# Antibody substitutions against Drosophila soluble guanylate cyclase 89Da

The target was soluble guanylate cyclase 89Da (Gyc89Da) from Drosophila melanogaster: MYGMLYESVQHYVQEEYGVDIWRKVCHIIDCKHNSFKTHQIYPDKLMPDIAEALSACTGESFDFCMNFFGRCFVRFFSNFGYDKMIRSTGRYFCDFLQSIDNIHLIMRFTYPKMKSPSMQLTNMDDNGAVILYRSSRTGMSKYLIGQMTEVAREFYGLEIKAYVIESQNDISGGTAGPIKLTDGPLTVIVKYRLDFD

The starting Fv, its heavy (HC) and light (LC) chains each numbered sequentially, was: VH: EVQLVESGGGLVQPGGSLRLSCAASGFTFSKYWMHWLRQVPGKGPVWVSRIYSDGTRTNYADSVRGRFTISRDNANNTLFLQMNSLRADDTALYFCARGYKGSWYFDYWGQGTPVTVSS VL: EIVLTQSPVTLSVSPGERVTLSCRASQSVDSYLAWYQQKLGQGPRLLIYGASTRATDIPARFSGSGSETEFTLTISSLQSEDFAVYYCQQYDYWPYTFGQGTKLEIK

In silico complex, binder last:
């Protein structure tokens, strides 16, 4: 993952829990970084490792920490101008949901090594939506739920309840990493239900 | 001056319920995380529960999870602990204490309210 | 979870004496250690946080030192109001835990 994601985590962990909690987290994971470089690639494993350490320091669950990190990234968007990009997708949250894959294509001009999921809006009505998610990454469901919930609230004034209704080849909870294959690379497929307020 | 006053303790049978209250004054209650701790005579305090300043997030010690519920009323500067399914080993002096995010020690405590769980 | 062991359990002393109380952690807690005073019928009072920083309105006769696993609270000239039970507390790792206490009593 790009350092931009980890910058968001550091910033909001320090704001919510204090600088001393962040120092403890870095000590637990043996992280030598005083700061993350926005355009540098860091190991994907670092995100769940930070979540596990934060859980150990604060007593919050691993799943809560991953959800919180997803929310952190959305709150961090204005530092990179992505708030304008999101607002340009249309008036309604479903306009954003239909535009996510195009947003990722635009972001690849700045982040050419970005590995983005495919996110397809498959159903929508007045009460909610269904998103079909495809990725090579496992264990990201709470992080993604945090992101979607925060975008809805911050940019559209919409309270949503997001949850997994189907999944294939995913790992939920305290581990993130590739699923070992028997015949070839596995694609993580997750179907999310989003209930609108 | 900062002041915390607990109430609602008493004698109760095993399996019973109590609701503790903590009246806060002398500070902006809604800006602080609040905690409950308990102490058996002759031993150190033990953390029981916390609630974040806006009341939207709560955490519990494993020994009380599912039985105790922490809540707050920021309009009336009051902290609560609803204790259900009480056991003999819940017998202790119960304190409310003030915390601040990023400060994981307890800078002000009440006088305590005693809870006795026995037949 | 982290166990804090205080010594001595009880200390009999006279006013005016210098006293030193010890707290040992079962693993490193860096400097995330607090000290409290508790008098009979009262709640604990925060004395020291961060191992060595005095809390608001705490007299200068109270001082803390140490790091990692070994910590001390020193009272440089004991006053009559200082007879109480003293607790250390770590706040490095969840759950945050207290020592069993040291009772300071008049000789």
């Amino acid at each position: 993952m790009y350092g931009m994601l980890y910058e968001s985590v550091q910033h909001y962990v320090q704001e919510e829990y204090g600088v001393d909690i962040w120092r403890k987290v870095c000590h637990i994971i043996d992280c030598k970084h005083n700061s993350f470089k926005t355009h540098q690639i860091y190991p994907d494993k670092l995100m769940p490792d930070i979540a596990e350490a934060l859980s150990a320091c604060t007593g919050e669950s691993f799943d809560f920490c991953m959800n919180f990190f997803g929310r952190c990234f959305v709150r961090f968007f204005s530092n990179f101008g992505y708030d304008k990009m999101i607002r340009s997708t249309g008036r309604y949250f479903c306009d954003f949901l239909q535009s996510i894959d195009n947003i990722h294509l635009i972001m690849r001009f700045t982040y050419p090594k970005m590995k983005s999921p495919s996110m397809q809006l498959t159903n929508m009505d007045d009460n909610g939506a269904v998103i079909l998610y495809r990725s090579s990454r496992t264990g990201m469901s709470k992080y993604l739920i945090g992101q979607m919930t925060e975008v809805a609230r911050e940019f559209y004034g919409l309270e949503i309840k997001a949850y997994v209704i189907e999944s294939q080849n995913d790992i939920s909870g305290g581990t993130a990493g590739p699923i070992k294959l028997t015949d070839g690379p596995l694609t993580v497929i997750v179907k999310y239900r989003l209930d609108f307020d | 001056e900062v002041q915390l006053v607990e109430s609602g303790g008493g004698l109760v049978q095993p399996g019973g319920s109590l609701r503790l209250s903590c009246a806060a004054s002398g500070f902006t209650f809604s800006k602080y995380w609040m905690h409950w701790l308990r102490q058996v005579p002759g031993k150190g305090p033990v953390w029981v529960s916390r609630i974040y300043s806006d009341g939207t997030r709560t955490n519990y010690a494993d020994s009380v999870r599912g039985r105790f519920t922490i809540s707050r009323d920021n309009a009336n500067n009051t902290l609560f602990l609803q204790m259900n399914s009480l056991r003999a080993d819940d017998t202790a002096l119960y304190f409310c204490a003030r915390g601040y995010k990023g400060s994981w020690y307890f800078d002000y405590w009440g006088q305590g309210t005693p809870v006795t769980v026995s037949s | 979870e982290i166990v804090l062991t205080q010594s001595p359990v009880t200390l009999s002393v006279s006013p005016g004496e210098r006293v030193t109380l010890s707290c040992r952690a079962s693993q490193s807690v860096d400097s995330y250690l607090a000290w409290y005073q508790q008098k009979l019928g009262q709640g604990p009072r925060l004395l020291i946080y961060g191992a060595s920083t005095r809390a608001t309105d705490i007299p200068a006769r109270f001082s803390g030192s140490g790091s990692e696993t070994e910590f001390t609270l020193t009272i440089s000239s004991l006053q009559s109001e200082d007879f109480a039970v003293y607790y250390c507390q770590q706040y490095d790792y969840w759950p945050y835990t207290f020592g069993q206490g040291t009772k300071l009593e008049i000789k």

Every structure and binding outcome here came from computation, and none from measurement.

## HC Arg57 to Phe, LC Tyr91 to Asn

These substitutions removed a CDR-H2 charge and a CDR-L3 ring. Neither had assignable contacts, since the starting design lacked a reliable pose. Predicted binding strength seemed lower than for the start, which remained the running best. The mutant's pose was also uncertain, leaving the loss unexplained.

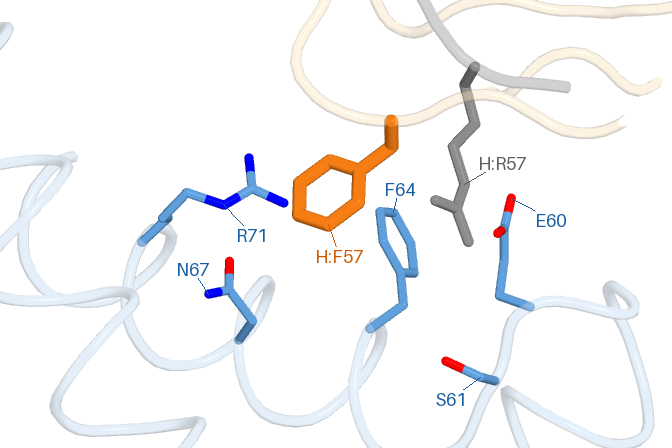
HC Arg57 to Phe is shown with the old side chain gray, the new orange, and target residues including Glu60 and Phe64 blue. Each close-up shows one of several predicted models, with close polar atoms joined by dashes; a bond that most other predictions lack is treated as absent in the text.

## HC Trp33 to Met, Tyr52 to Val and Arg57 to Ile

Aliphatic side chains replaced two rings and a charge in CDR-H1 and CDR-H2, all without known partners. The modelled interaction was weakened, and no trustworthy pose emerged to suggest why.

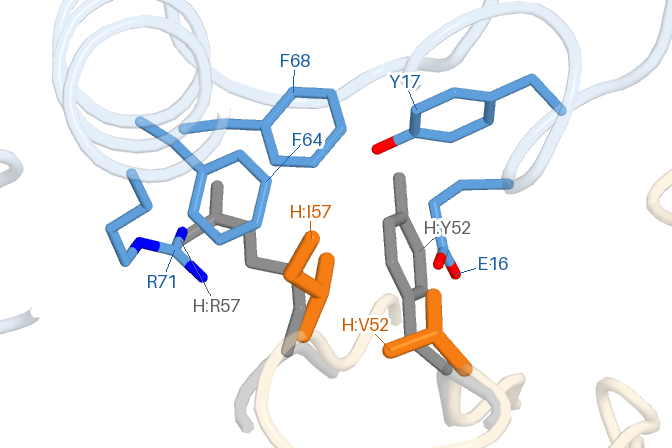
HC Arg57 to Ile and Tyr52 to Val appear near target Tyr17 and Phe64, with the old binder laid onto the new pose.

## HC Arg98 to Lys and Gly99 to Ala, LC Tyr91 to Trp

The original residues, in CDR-H3 and CDR-L3, had no defined contacts. Predicted affinity improved, and this mutant became the running best.

A credible pose appeared, with LC Trp91 against target Asp20 and its backbone hydrogen-bonded to target Lys24. Neither HC residue touched the target steadily. They may have shaped their loop, but no single substitution could be credited.

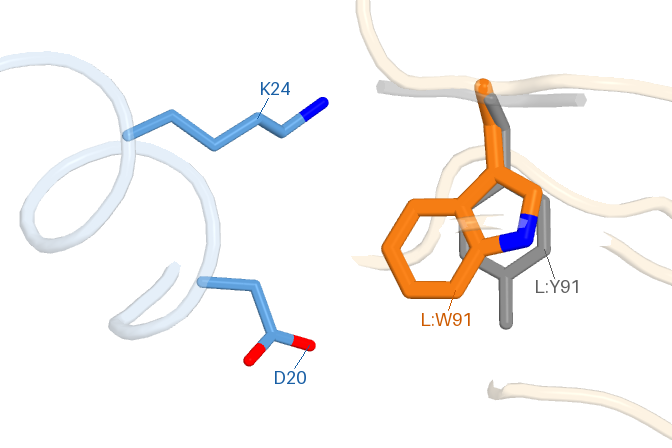
LC Tyr91 to Trp is shown with target Asp20 and Lys24.

## HC Lys101 to Arg, LC Tyr93 to Gln and Trp94 to Phe

In CDR-H3, HC Lys101 had formed a salt bridge with target Glu16. In CDR-L3, LC Tyr93 had touched target Ile28, while LC Trp94 covered target Thr58 and Gly59 and shared a backbone hydrogen bond with target Ala56.

Computed binding seemed far weaker than for the running best, and the pose became unreliable. Lost aromatic surface was one possible cause, though the three effects were inseparable.

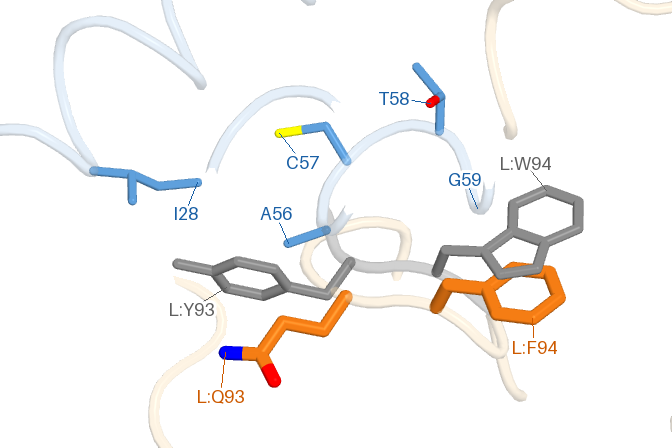
LC Trp94 to Phe and Tyr93 to Gln appear with target Ile28 and Ala56 through Gly59.

## HC Tyr52 to His and Arg57 to Val

In CDR-H2, HC Tyr52 had lain against target Glu16 and Tyr17, hydrogen-bonding to target Tyr17 and Glu60. HC Arg57 had paired with that glutamate and touched target Phe64.

The predicted interaction was greatly weakened, with no dependable pose. Valine cannot form a salt bridge and histidine lacks tyrosine's reach, so the pair probably loosened the hold on target Glu60.

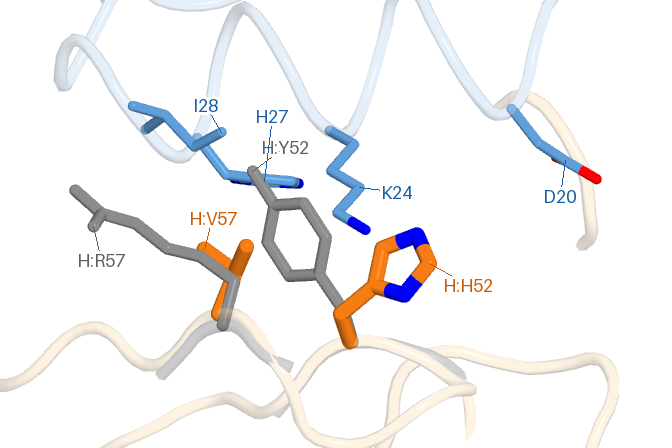
HC Arg57 to Val and Tyr52 to His appear near target Asp20, Lys24, His27 and Ile28, with the old binder laid onto the new pose.

## HC Thr56 to Lys, Lys98 to Arg and Ser103 to His, LC Trp91 to Tyr

Of these residues, only LC Trp91 had engaged the target, at Asp20 and Lys24. Predicted affinity improved slightly, and all four substitutions were carried forward.

LC Tyr91 lost the packing but kept the backbone bond to target Lys24, suggesting that the larger ring was dispensable. HC Tyr52 gained packing against target Glu60 and lost its bond to target Tyr17. The substituted HC positions still lacked steady contacts.

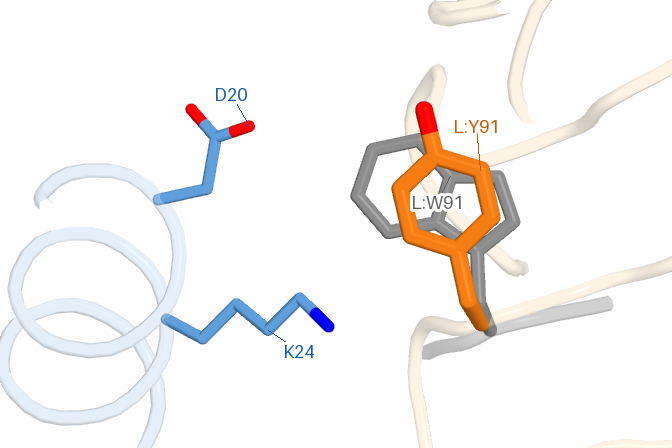
LC Trp91 to Tyr is shown with target Asp20 and Lys24.

## LC Tyr32 to Glu

This CDR-L1 ring had rested on Asp20 and Lys24 of a target helix. Modelled binding seemed far weaker than for the running best, and the antibody could no longer be placed reliably. Glutamate probably both removed a flat packing surface and repelled target Asp20.

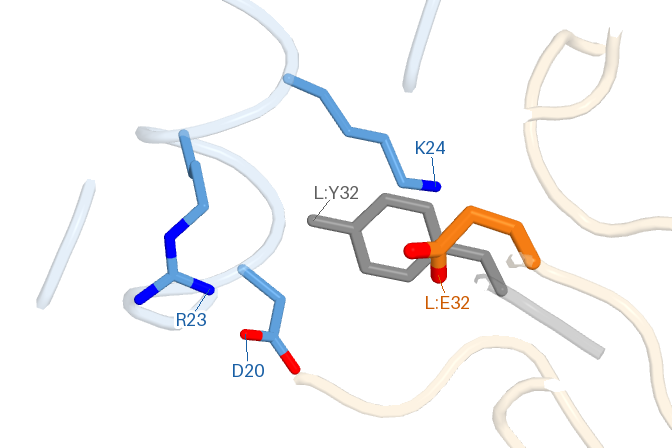
LC Tyr32 to Glu appears with target Asp20, Arg23 and Lys24.

## HC Lys56 to Thr

This CDR-H2 lysine had made no persistent contact. On reversion to threonine, the computed interaction was weakened. Threonine made none either, so the lysine's advantage was presumably indirect.

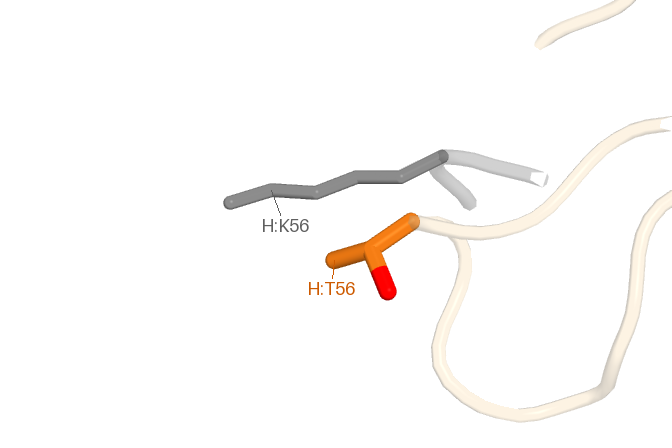
HC Lys56 to Thr is shown, with no target residue close enough to draw.

## HC Trp104 to Tyr

This CDR-H3 tryptophan had nestled against target Tyr17, Ile21 and Thr58, hydrogen-bonding to the backbone of that tyrosine. Predicted affinity declined sharply, and no reliable pose remained. An indole combines a broad nonpolar face with a hydrogen-bond donor, in a geometry that tyrosine probably could not reproduce.

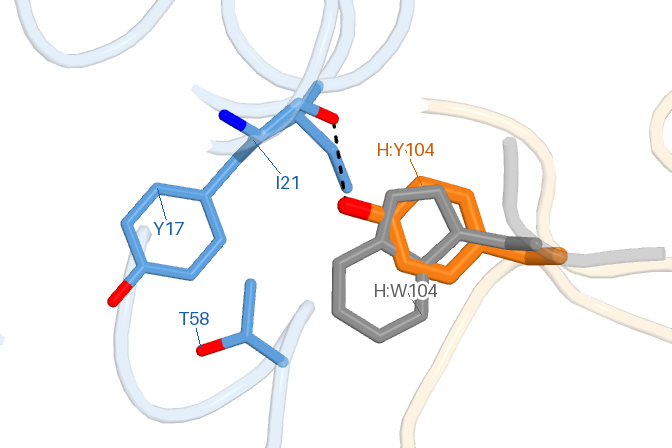
HC Trp104 to Tyr appears with target Tyr17, Ile21 and Thr58.

## HC Ala99 to Val

This CDR-H3 alanine had no steady target partner. Predicted binding seemed stronger than for the running best, and valine was kept. It made no lasting contact either, but its branched side chain may have supported the loop's binding conformation.

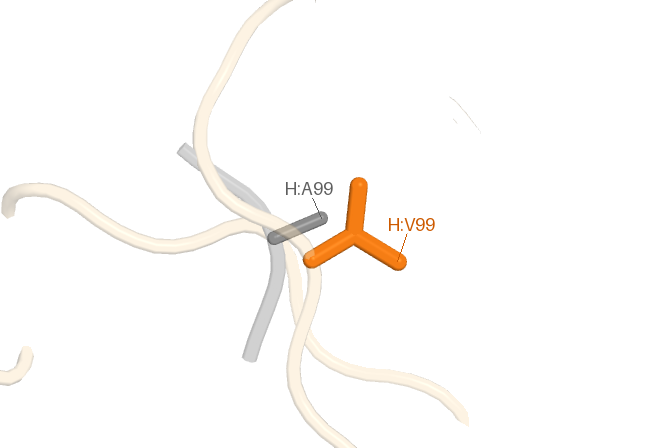
HC Ala99 to Val is shown without nearby target residues.

## HC Asp54 to Ser, LC Ser31 to Asn

Neither residue, in CDR-H2 and CDR-L1 respectively, had consistently touched the target. The modelled interaction was preserved, and the running best stood. The replacements also lacked contacts, which probably explained their tolerance.

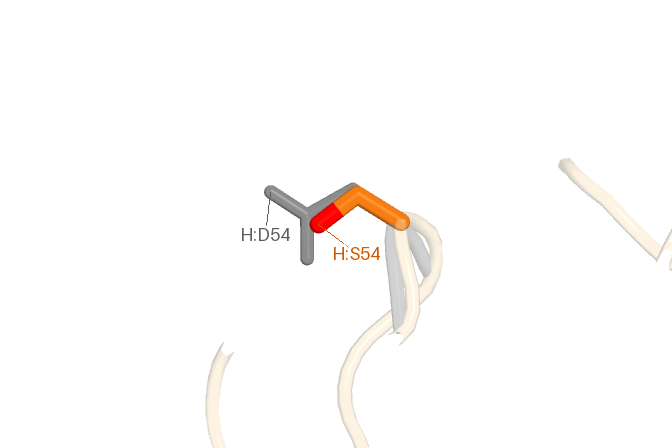
HC Asp54 to Ser appears without target neighbours.

## HC Ser53 to Thr and Val99 to Ala, LC Asp30 to Glu

None of these CDR residues had a stable contact. Predicted affinity declined.

LC Glu30 reached target His27 with packing and a hydrogen bond, and other contacts formed elsewhere, but HC Arg50 and Asn59 lost their bonds to target Glu60. Giving up HC Val99, already favored in isolation, plausibly contributed to the decline.

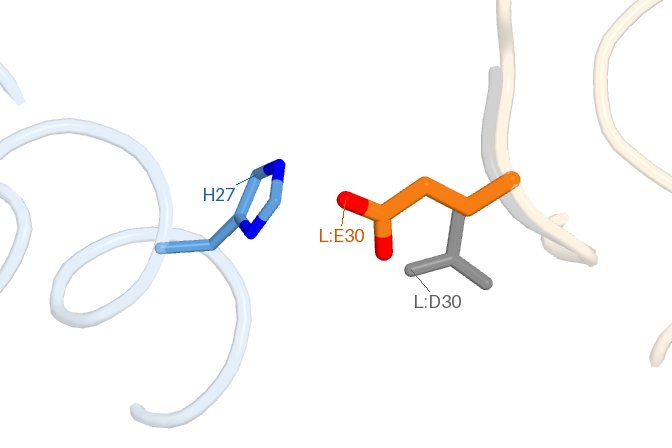
LC Asp30 to Glu is shown with target His27.

## HC Asp54 to Ser and Lys56 to Tyr

Both CDR-H2 residues had lacked steady partners. Computed binding seemed level with the running best, which was retained. HC Tyr56 only grazed target Glu16 and Phe64, while HC Tyr52 regained its bond to target Tyr17. A positive charge at HC position 56 thus appeared unnecessary in this combination.

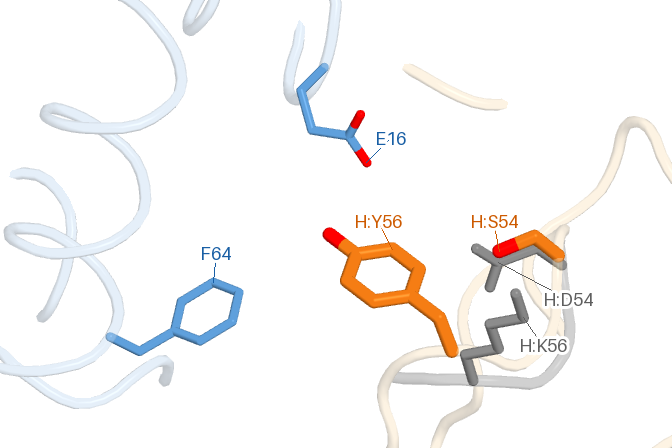
HC Lys56 to Tyr and Asp54 to Ser appear with target Glu16 and Phe64.

## HC Asp54 to Ser, LC Tyr93 to Phe

LC Tyr93 had leaned on target Ile28, whereas HC Asp54 had no partner. The predicted interaction was preserved, and the mutant was not adopted. LC Phe93 touched target Ile28 and Ala56, suggesting that this nonpolar patch had little use for the hydroxyl.

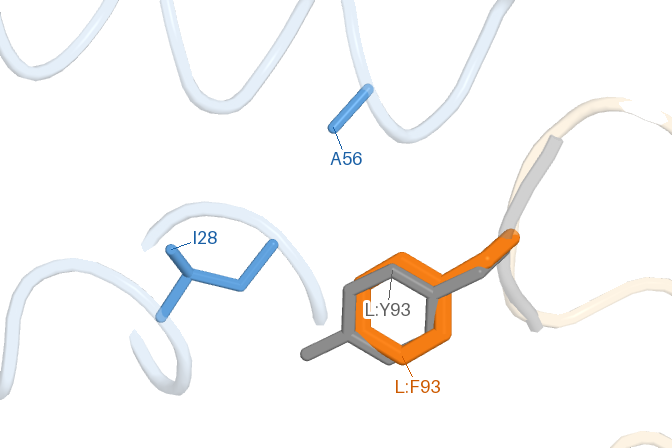
LC Tyr93 to Phe is shown with target Ile28 and Ala56.

## HC Asp54 to Ser and Val99 to Ile

Neither residue had engaged the target steadily. Modelled affinity declined.

The replacements made no steady contacts either, and gains elsewhere, such as LC Tyr32 against target Arg23, did not explain the loss. Since HC Ser54 had been tolerated in other mutants, isoleucine was the likelier cause, perhaps overfilling a space that suited valine.

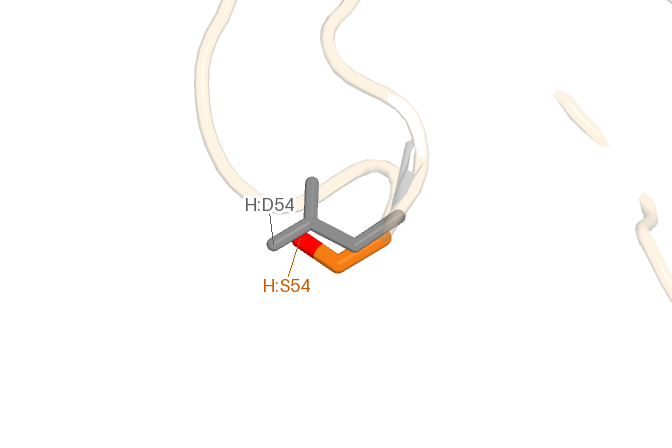
HC Asp54 to Ser is shown with no target residue in range.

## HC Asp54 to Ser, LC Ser28 to Glu and Gln89 to Leu

These residues, in CDR-H2, CDR-L1 and CDR-L3, had no lasting target contacts. Predicted binding seemed slightly stronger than for the running best, and all three substitutions were kept. None created a contact, leaving the small gain unexplained.

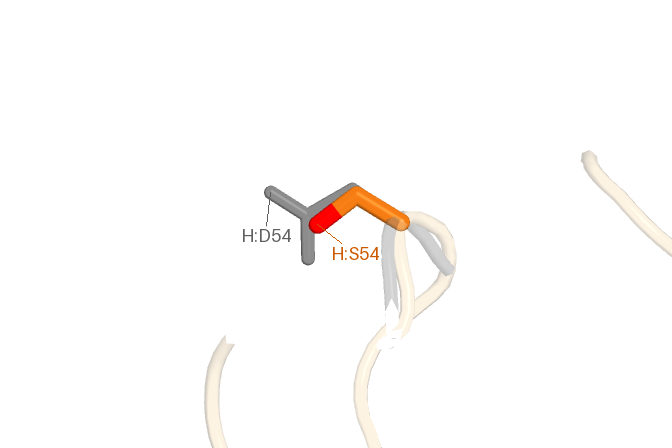
HC Asp54 to Ser appears without nearby target residues.

## HC Lys56 to His, LC Glu28 to Ser

Neither charged side chain had a steady target partner. The computed interaction was slightly weakened.

The replacements had none either. Elsewhere, HC Lys101 gained a salt bridge to target Glu16, while LC Tyr32 and Tyr96 lost hydrogen bonds to target Arg23 and Cys57, respectively. These mixed shifts pointed to no clear cause.

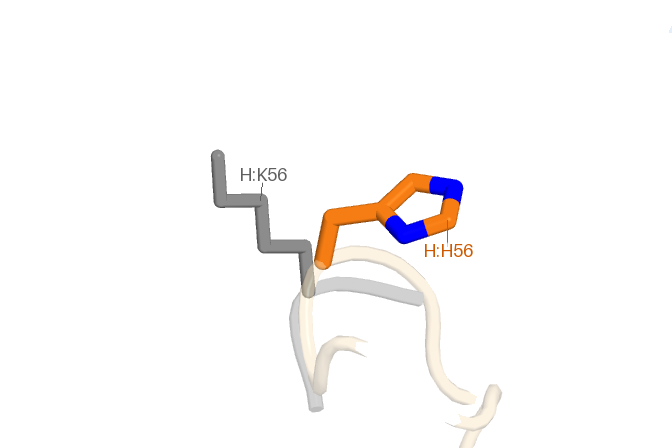
HC Lys56 to His is shown without target neighbours.

## HC Tyr100 to Thr and Lys101 to Pro, LC Glu28 to Ser, Gly50 to Lys and Tyr93 to Phe

HC Lys101 had rested against target Glu16, and LC Tyr93 against target Ile28 and Ala56; the others lacked steady contacts. Predicted affinity improved slightly, and this mutant became the running best.

LC Lys50, in CDR-L2, formed a salt bridge with target Asp20, LC Phe93 kept the ring's packing, and HC Pro101 gave up target Glu16. The new charge pair or a stiffer CDR-H3 may have helped, but neither was tested alone.

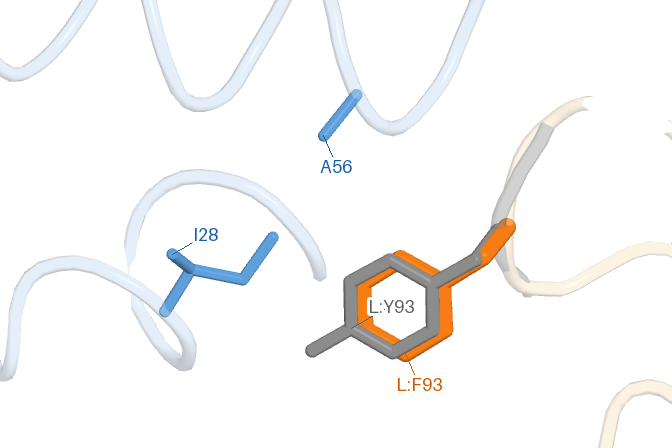
LC Tyr93 to Phe appears beside target Ile28 and Ala56.

## HC Thr100 to Tyr

This CDR-H3 threonine had no persistent contact. Modelled binding seemed level with the running best, so threonine stayed. Tyrosine also lacked a partner, suggesting that this position contributed little to the preceding gain.

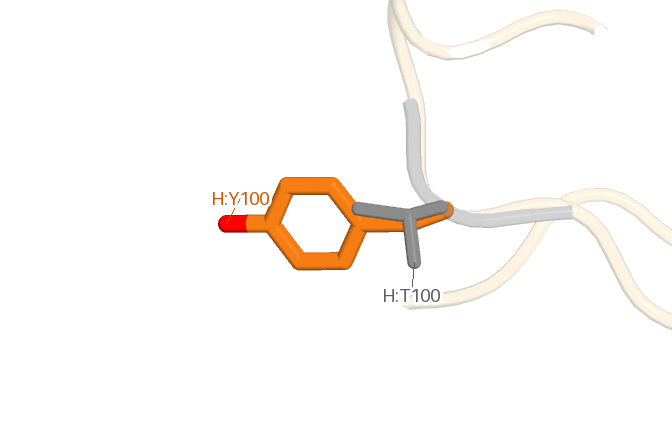
HC Thr100 to Tyr is shown with no target residue in range.

## The final design and what the target favored

The best design carried HC Ser54, Lys56, Val99, Thr100, Pro101 and His103, with LC Lys50, Leu89 and Phe93, and was predicted to bind far better than the start.

Its sequence was: VH: EVQLVESGGGLVQPGGSLRLSCAASGFTFSKYWMHWLRQVPGKGPVWVSRIYSSGKRTNYADSVRGRFTISRDNANNTLFLQMNSLRADDTALYFCARVTPGHWYFDYWGQGTPVTVSS VL: EIVLTQSPVTLSVSPGERVTLSCRASQSVDSYLAWYQQKLGQGPRLLIYKASTRATDIPARFSGSGSETEFTLTISSLQSEDFAVYYCLQYDFWPYTFGQGTKLEIK

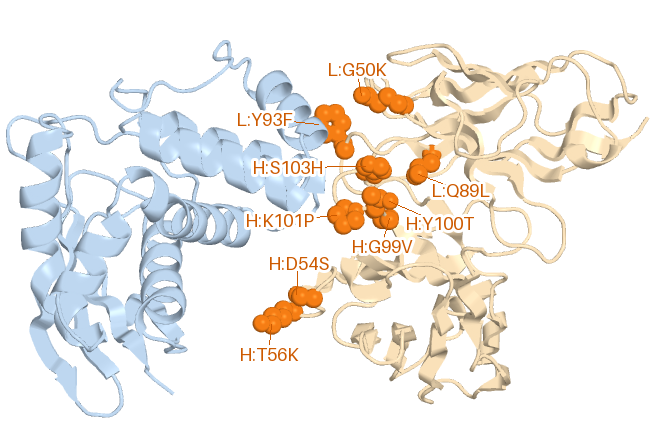
The final complex is shown with the target pale blue, the binder pale orange, and side chains that differ from the start as orange spheres.

The predictions favored aromatic packing combined with complementary charges. HC Trp104 lay against target Tyr17, Ile21 and Thr58, LC Tyr32 against target Asp20 and Lys24, and LC Trp94 over target Thr58 and Gly59. Either Phe or Tyr at LC position 93 suited target Ile28 and Ala56. Cations and hydrogen-bond donors met the acidic sites: HC Arg50, Tyr52, Arg57 and Asn59 surrounded target Glu60, and LC Lys50 paired with target Asp20. LC Tyr91, Trp94 and Tyr96 added hydrogen bonds involving backbone atoms.

Away from direct contact, the predictions preferred valine at HC position 99 and lysine over threonine at HC position 56. They disfavored an acid at LC position 32, a smaller ring at HC position 104, and combined substitutions that stripped the partners of target Glu60 or shrank the rings at LC positions 93 and 94.